The target is a DUF4440 domain-containing protein from Actinomycetes.

Target sequence: MTDRDYTLVTDIEKHQEAFGIAFNSGDAAAVNAMYTEDAVGVWEPGNPLRGQPRRDYLVEFLKVRKPSVEAVVRQQLVVGRTAQLVVEWQMDLLDENGEPESLEGVAIDVLHQGEDGYWRYVVDNPFGVSGPWAAEDTEDTGDTGDTDRT

Starting binder sequence: SSELEELLEEVFRVWVGGVDRESIEQLAREFLRQVREAIKRNPDKKDKIEEIEDRVEELLDEAENDPDLSDDRLERVIIDLIILIMKLIRIIQQ

The two are predicted to dock like this:
Amino acid sequence: MTDRDYTLVTDIEKHQEAFGIAFNSGDAAAVNAMYTEDAVGVWEPGNPLRGQPRRDYLVEFLKVRKPSVEAVVRQQLVVGRTAQLVVEWQMDLLDENGEPESLEGVAIDVLHQGEDGYWRYVVDNPFGVSGPWAAEDTEDTGDTGDTDRT
Amino acid sequence: SSELEELLEEVFRVWVGGVDRESIEQLAREFLRQVREAIKRNPDKKDKIEEIEDRVEELLDEAENDPDLSDDRLERVIIDLIILIMKLIRIIQQ
């Protein structure tokens, strides 16, 4: 049994637990492996990130904010090799002054099962009921690895 | 099993194979057709499905009429299509 058993899963029902273990370990490489190459992270409103900026954001976030997440999958929809998870989560982390703070949200995430059988994020949308797409409709595509929508 | 599932897999094939404007327009038109069919089949959910219809019409209008869509914007439209397709499936299955 290797450390990678909780990083990549073939059973969508095991994904959220495996993600939590990797995320809470602070192992950015393990966490980034759970995303497809083209995956989008909507981690700030109006500023979806993809590619290297997305991977770099996660490295910095884990290193600096030192988060610990707890999450419950409230809904799961699987259609062929695509899944949507509605995830209620709570996170303890450090603020910009190094003081404890808490965040919470309801994510609406999309995953796809690749040819290798593993489920990976395609869209990581931790504030999924917010309007990050709507913010991009105002043409603020962002200067820091942003999108052209919401 | 459904036309929507087949459309989802086609969207992923287009994404992996390289997104271009013509492919996005074709995907959006096919999805719009299925959204409209879903409205007819699900009158009790009409208001929710019409919200999806409005968003797909906006995406299609952008794809058809913005001559300078960036590759980043094209990729963003494909992500929006995936999200909207999944949302429609969820509504229909309620």

All structures and outcomes described here are computed from models of the interface rather than measured.

## Mutant 1: L8Q/R55M/R76L

L8Q/R55M/R76L in the binder is expected to leave affinity about the same, so the starting design remains the reference. In helix 1, Leu8 rests against target Val79 and Thr82, whereas glutamine only grazes Thr82. Met55 in helix 3 gains a contact with target Pro132, and Leu76 in helix 4 reaches target Val42 and Gly46 as well as Pro48. The binder shifts, and its Asp72 loses a salt bridge to target Arg50. Gains and losses may roughly cancel.

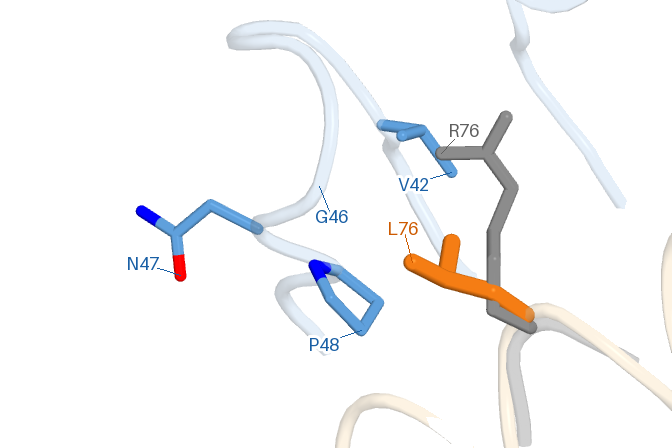
R76L near target Val42, Gly46 and Pro48, with the old binder laid onto the new pose, the old side chain gray, the new one orange and target residues blue. Here and below, any dashes link polar atoms that lie close in one sampled model; the text follows the consensus of the predictions, so the two can differ.

## Mutant 2: E9W/R73Q/R90W

Under E9W/R73Q/R90W, predicted affinity falls sharply. In the reference, binder Glu9 lightly touches target Arg81, Thr82 and His112, Arg90 brushes target Gln75, Leu77 and Gln84, and Arg73 has no steady partner. The mutant cannot be placed reliably. Two bulky tryptophans may crowd the interface, but no single change can be blamed.

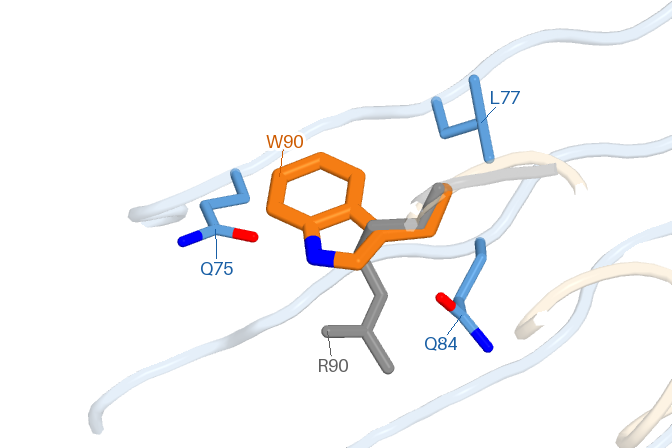
R90W laid onto the earlier pose, beside target Gln75, Leu77 and Gln84.

## Mutant 3: E9Y/R55A/R76W

E9Y/R55A/R76W is predicted to bind far worse than the reference. Aromatic rings replace binder Glu9 and Arg76, the latter a neighbor of target Pro48, while alanine replaces the unengaged Arg55. Again no dependable pose emerges. Both this mutant and the previous one remove Glu9, a possible common cause.

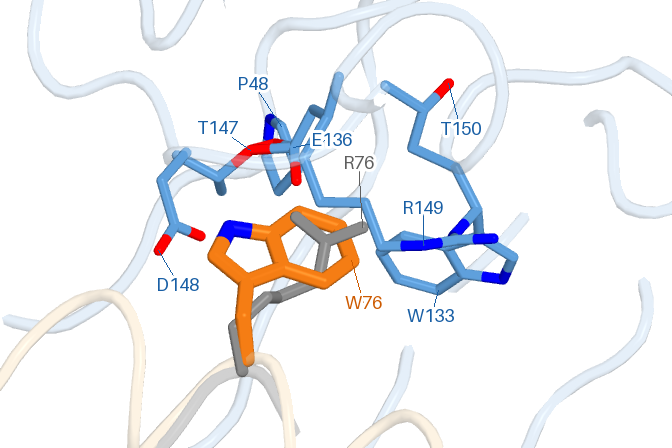
R76W laid onto the earlier pose, with target residues including Pro48 and Trp133.

## Mutant 4: E9N

The modelled grip of the E9N mutant loosens greatly. This change alone leaves the binder's placement uncertain, although Glu9 makes only light contacts. Asparagine is shorter, uncharged and less suited to a helix, so the glutamate may matter through its reach, its attraction to target Arg81 or its support of helix 1.

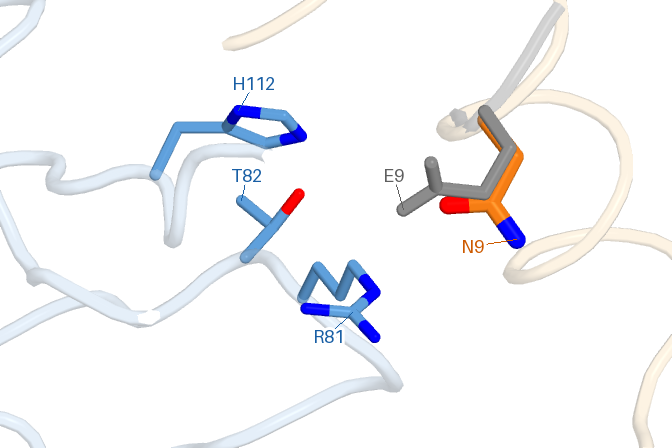
E9N laid onto the earlier pose, near target Arg81, Thr82 and His112.

## Mutant 5: R90Q

Following R90Q, the complex shows improved predicted binding, and this mutant becomes the reference. Where arginine only skims the target, binder Gln90 forms a hydrogen bond with target Gln75. The pose adjusts, so that binder Glu9 hydrogen-bonds to target His112 and Ile79 meets target Trp133. A neutral amide, able to donate and accept hydrogen bonds, appears well matched to this glutamine-bearing patch.

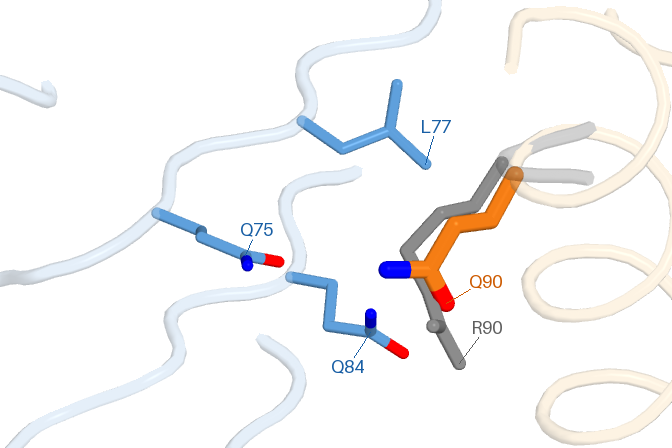
R90Q beside target Gln75, Leu77 and Gln84.

## Mutant 6: F12W

F12W is expected to lower affinity. Binder Phe12 lies against target Thr82, His112 and Val122, and tryptophan keeps the latter two but trades Thr82 for Thr36. The bond from binder Glu9 to target His112 disappears, as does the contact of binder Trp15 with target Asp38. The larger ring seems to unsettle its neighbors in helix 1.

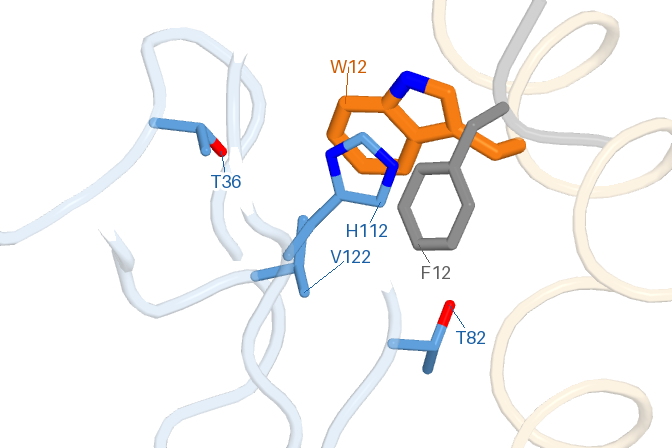
F12W among target Thr36, Thr82, His112 and Val122.

## Mutant 7: L8A

Under L8A, computed affinity drops steeply, and the model finds no convincing arrangement of the chains. Binder Leu8 covers target Val79 and Thr82, which a lone methyl group probably cannot do. The glutamine tolerated in mutant 1, albeit alongside other changes, retains much more of leucine's bulk.

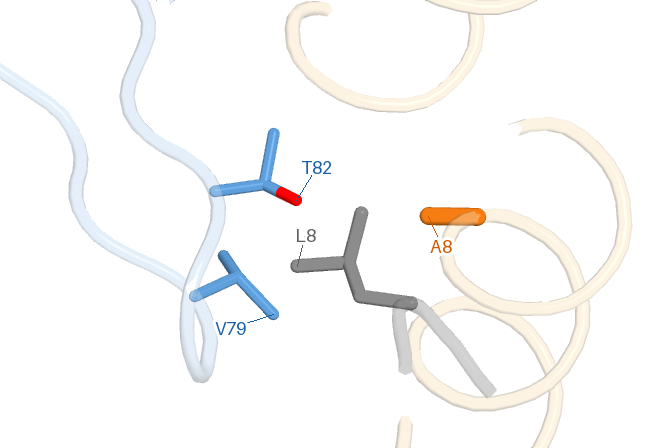
L8A beside target Val79 and Thr82.

## Mutant 8: F12A/R76F/Q90T

Against the reference, F12A/R76F/Q90T is predicted to be much worse. It removes the binder's Phe12 ring, replaces Arg76, now against target Trp133, with a rigid aromatic, and shortens the residue that bonds to target Gln75. With no trustworthy pose to inspect, these effects cannot be separated.

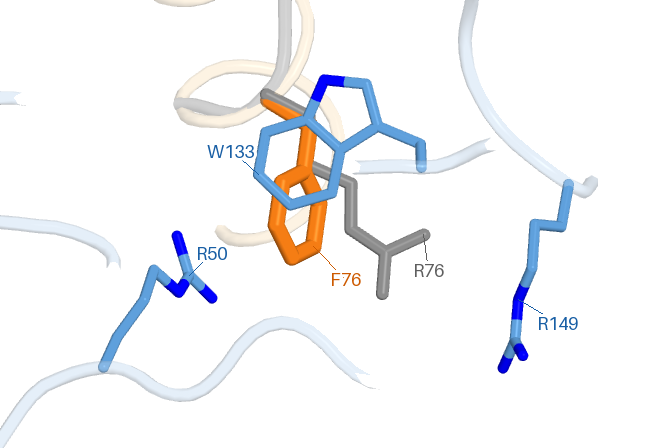
R76F laid onto the earlier pose, near target Arg50, Trp133 and Arg149.

## Mutant 9: V16Q

The predicted grip of the V16Q mutant tightens, making it the new reference. Neither residue at this helix 1 position touches the target consistently, so contacts do not explain the gain. Glutamine favors helices more than the β-branched valine does, which might help indirectly.

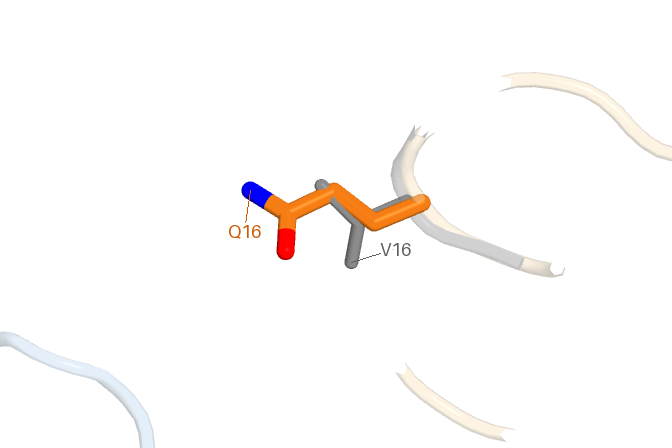
V16Q, with no target residue close enough to be drawn.

## Mutant 10: D72T/Q90D

Following D72T/Q90D, the complex shows impaired predicted binding. Binder Thr72 touches target Pro48 but lacks the aspartate's salt bridge to target Arg50. In the reference, binder Gln90 bonds to both Gln75 and Gln84 of the target, whereas the shorter Asp90 makes only glancing contacts. Either loss could account for the decline.

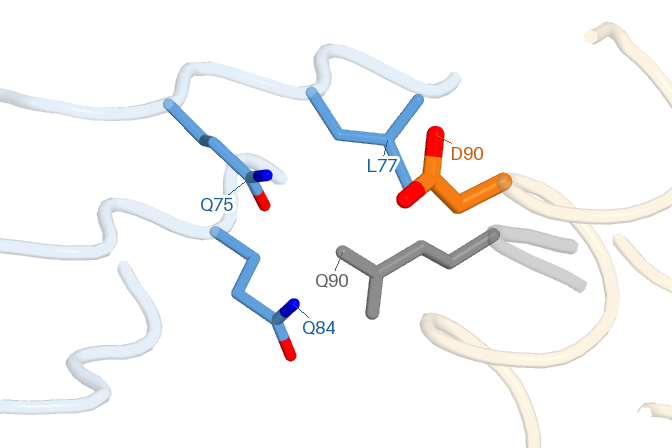
Q90D near target Gln75, Leu77 and Gln84.

## Mutant 11: M86F

M86F is expected to lower affinity substantially. Binder Met86 in helix 4 nestles among target Leu77, Val79, Thr82, Ala83 and Gln84. Phenylalanine touches the same residues, and only the contact of binder Ile83 with target Pro132 is lost, which hardly explains so large a drop. A flexible methionine may follow this strand surface better than a rigid ring.

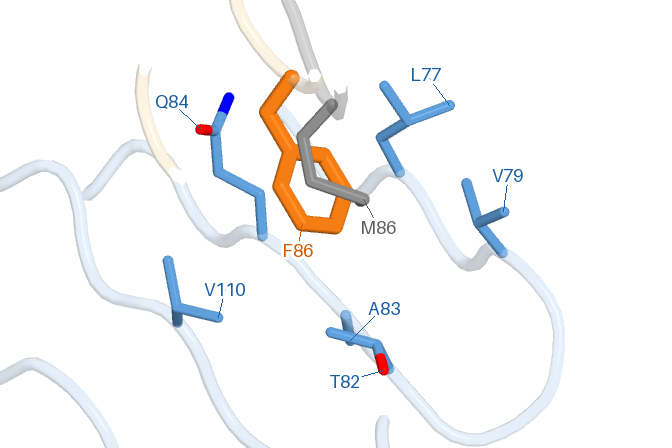
M86F against target Leu77, Val79, Thr82, Ala83 and Gln84.

## Mutant 12: Q90L

Under Q90L, predicted affinity goes down. Binder Leu90 leans on target Gln75 but cannot form the hydrogen bonds that glutamine makes to target Gln75 and Gln84. Because the two side chains are similar in size, this suggests that the amide itself matters.

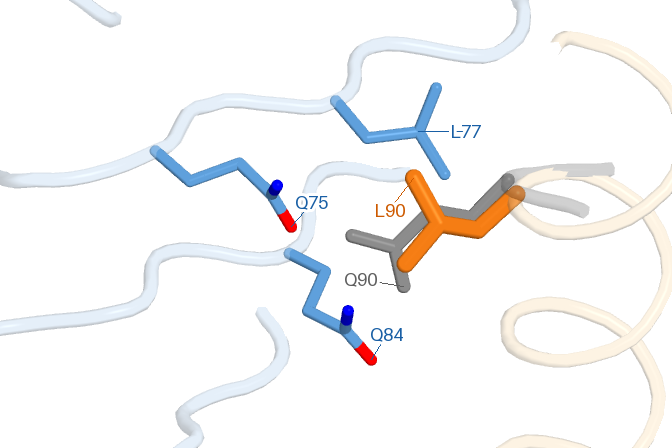
Q90L beside target Gln75, Leu77 and Gln84.

## Mutant 13: R73K

R73K is computed to bind less well than the reference. The change keeps the positive charge, and neither side chain has a stable target contact. Further along helix 4, binder Asp80 parts from target Trp133 and Ile83 from target Pro132, so the effect is presumably indirect.

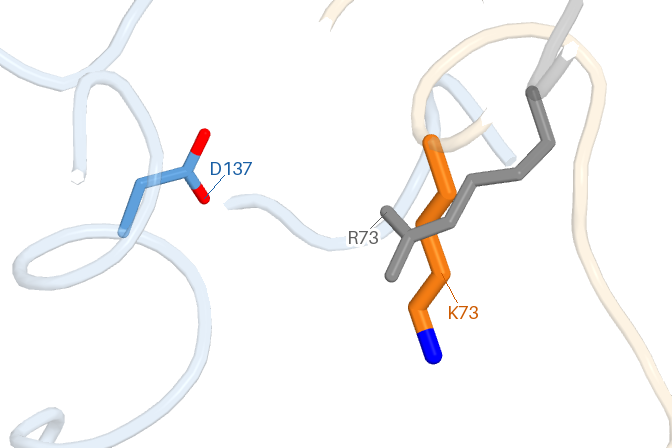
R73K near target Asp137.

## Mutant 14: E9H

The modelled grip of the E9H mutant loosens markedly. Binder Glu9 lies against target Arg81 and bonds to His112, while histidine holds neither. The binder moves, separating its Phe12 from target His112, Trp15 from Asp38 and Asp72 from Arg50. Together with E9N, this suggests that a long, acidic side chain here helps position the whole binder.

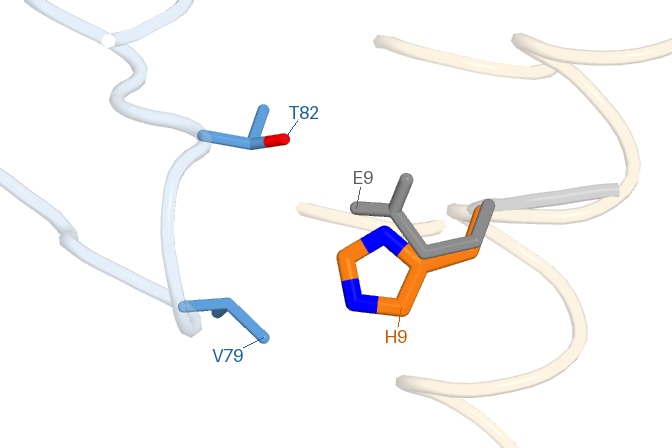
E9H near target Val79 and Thr82, with the old binder laid onto the new pose.

## Mutant 15: E75K/R76M

Following E75K/R76M, predicted binding improves, and the pair is carried into the reference. Binder Glu75 pairs with target Arg50 but sits close to the like-charged target Asp38. Lysine reverses this, bridging to Asp38 while lying near Arg50. Binder Met76 removes the arginine's own like-charge encounter with Arg50 and adds packing against target Val40 and Pro48 to that on Trp133. The charge pattern and the added nonpolar contact may both contribute.

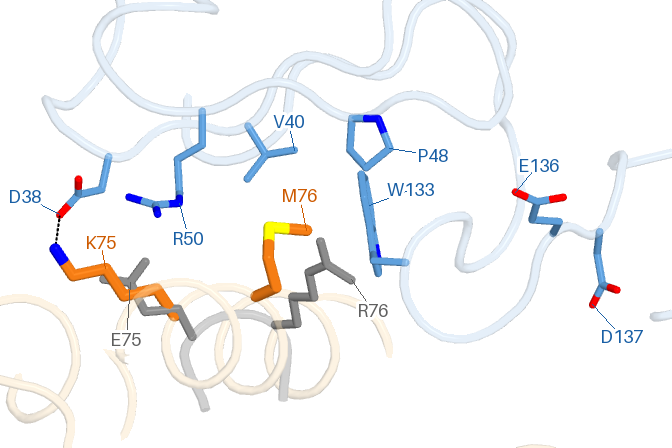
E75K and R76M among target Asp38, Val40, Pro48, Arg50 and Trp133.

## Mutant 16: E6A/I83Q/I89V

E6A/I83Q/I89V is expected to raise affinity, and it becomes the reference. Binder Ile83 contacts target Val123 and Trp133, whereas Gln83 contacts Val123 and Pro132 and hydrogen-bonds to target Ser130. Binder Val89 keeps the isoleucine's contacts with target Leu77 and Val79, and position 6 stays clear of the target. Binder Leu84 also gains target Pro132, although Met76 leaves target Trp133 and Gln90 loses its bond to target Gln75. The Ser130 bond is a plausible source of the gain, but I83Q is not tested alone.

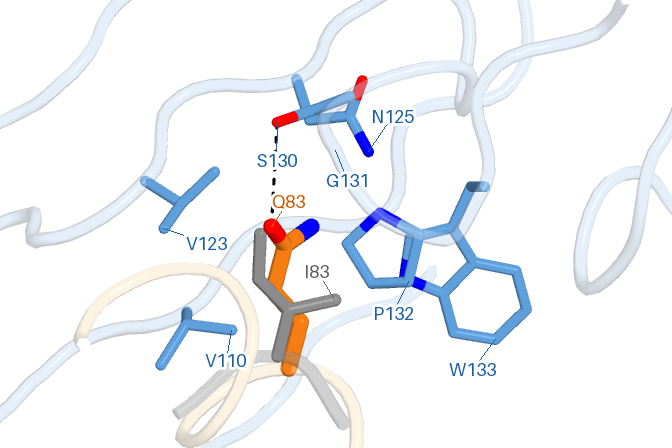
I83Q among target Val123, Ser130, Pro132 and Trp133.

## The resulting design and the target's preferences

The best design carries E6A/V16Q/E75K/R76M/I83Q/I89V/R90Q. It is predicted to bind far better than the starting design, with a confidently modelled interface.

Final binder sequence: SSELEALLEEVFRVWQGGVDRESIEQLAREFLRQVREAIKRNPDKKDKIEEIEDRVEELLDEAENDPDLSDDRLKMVIIDLIQLIMKLVQIIQQ

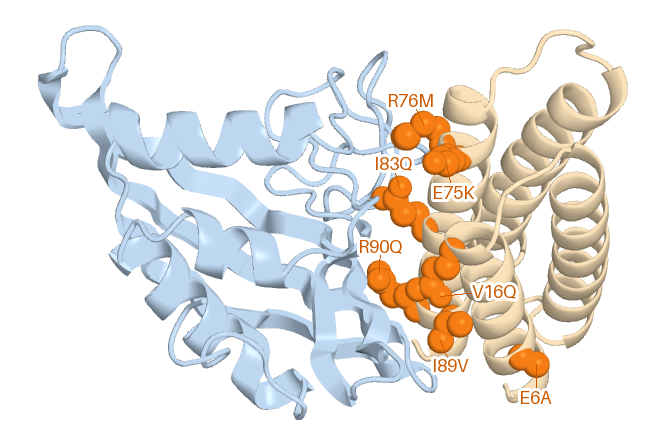
The final complex, with the target pale blue, the binder pale orange and side chains that differ from the start as orange spheres.

The predictions favor an interface carried by binder helices 1 and 4. In helix 1, they favor leucine's bulk at position 8 over target Val79 and Thr82, glutamate at 9 beside target Arg81, and phenylalanine at 12 against target His112 and Val122. Binder Trp15 extends this surface, although it is never varied, and glutamine is preferred to valine at 16 despite making no steady contact.

In helix 4, they favor a flexible methionine at 86 on the strands around target Leu77 and Val79, and glutamine at 90 to bond with the target's glutamines. Less certainly, because these positions change only in combination, they favor Asp72 and Lys75 opposite target Arg50 and Asp38, Met76 over target Val40 and Pro48, Gln83 toward target Ser130, and a small aliphatic residue at 89.

The changes to avoid, according to the predictions, are replacing binder Glu9, trimming Leu8 to alanine, enlarging Phe12, putting an aromatic ring at 86, giving up the amide at 90, and exchanging Arg73 for lysine.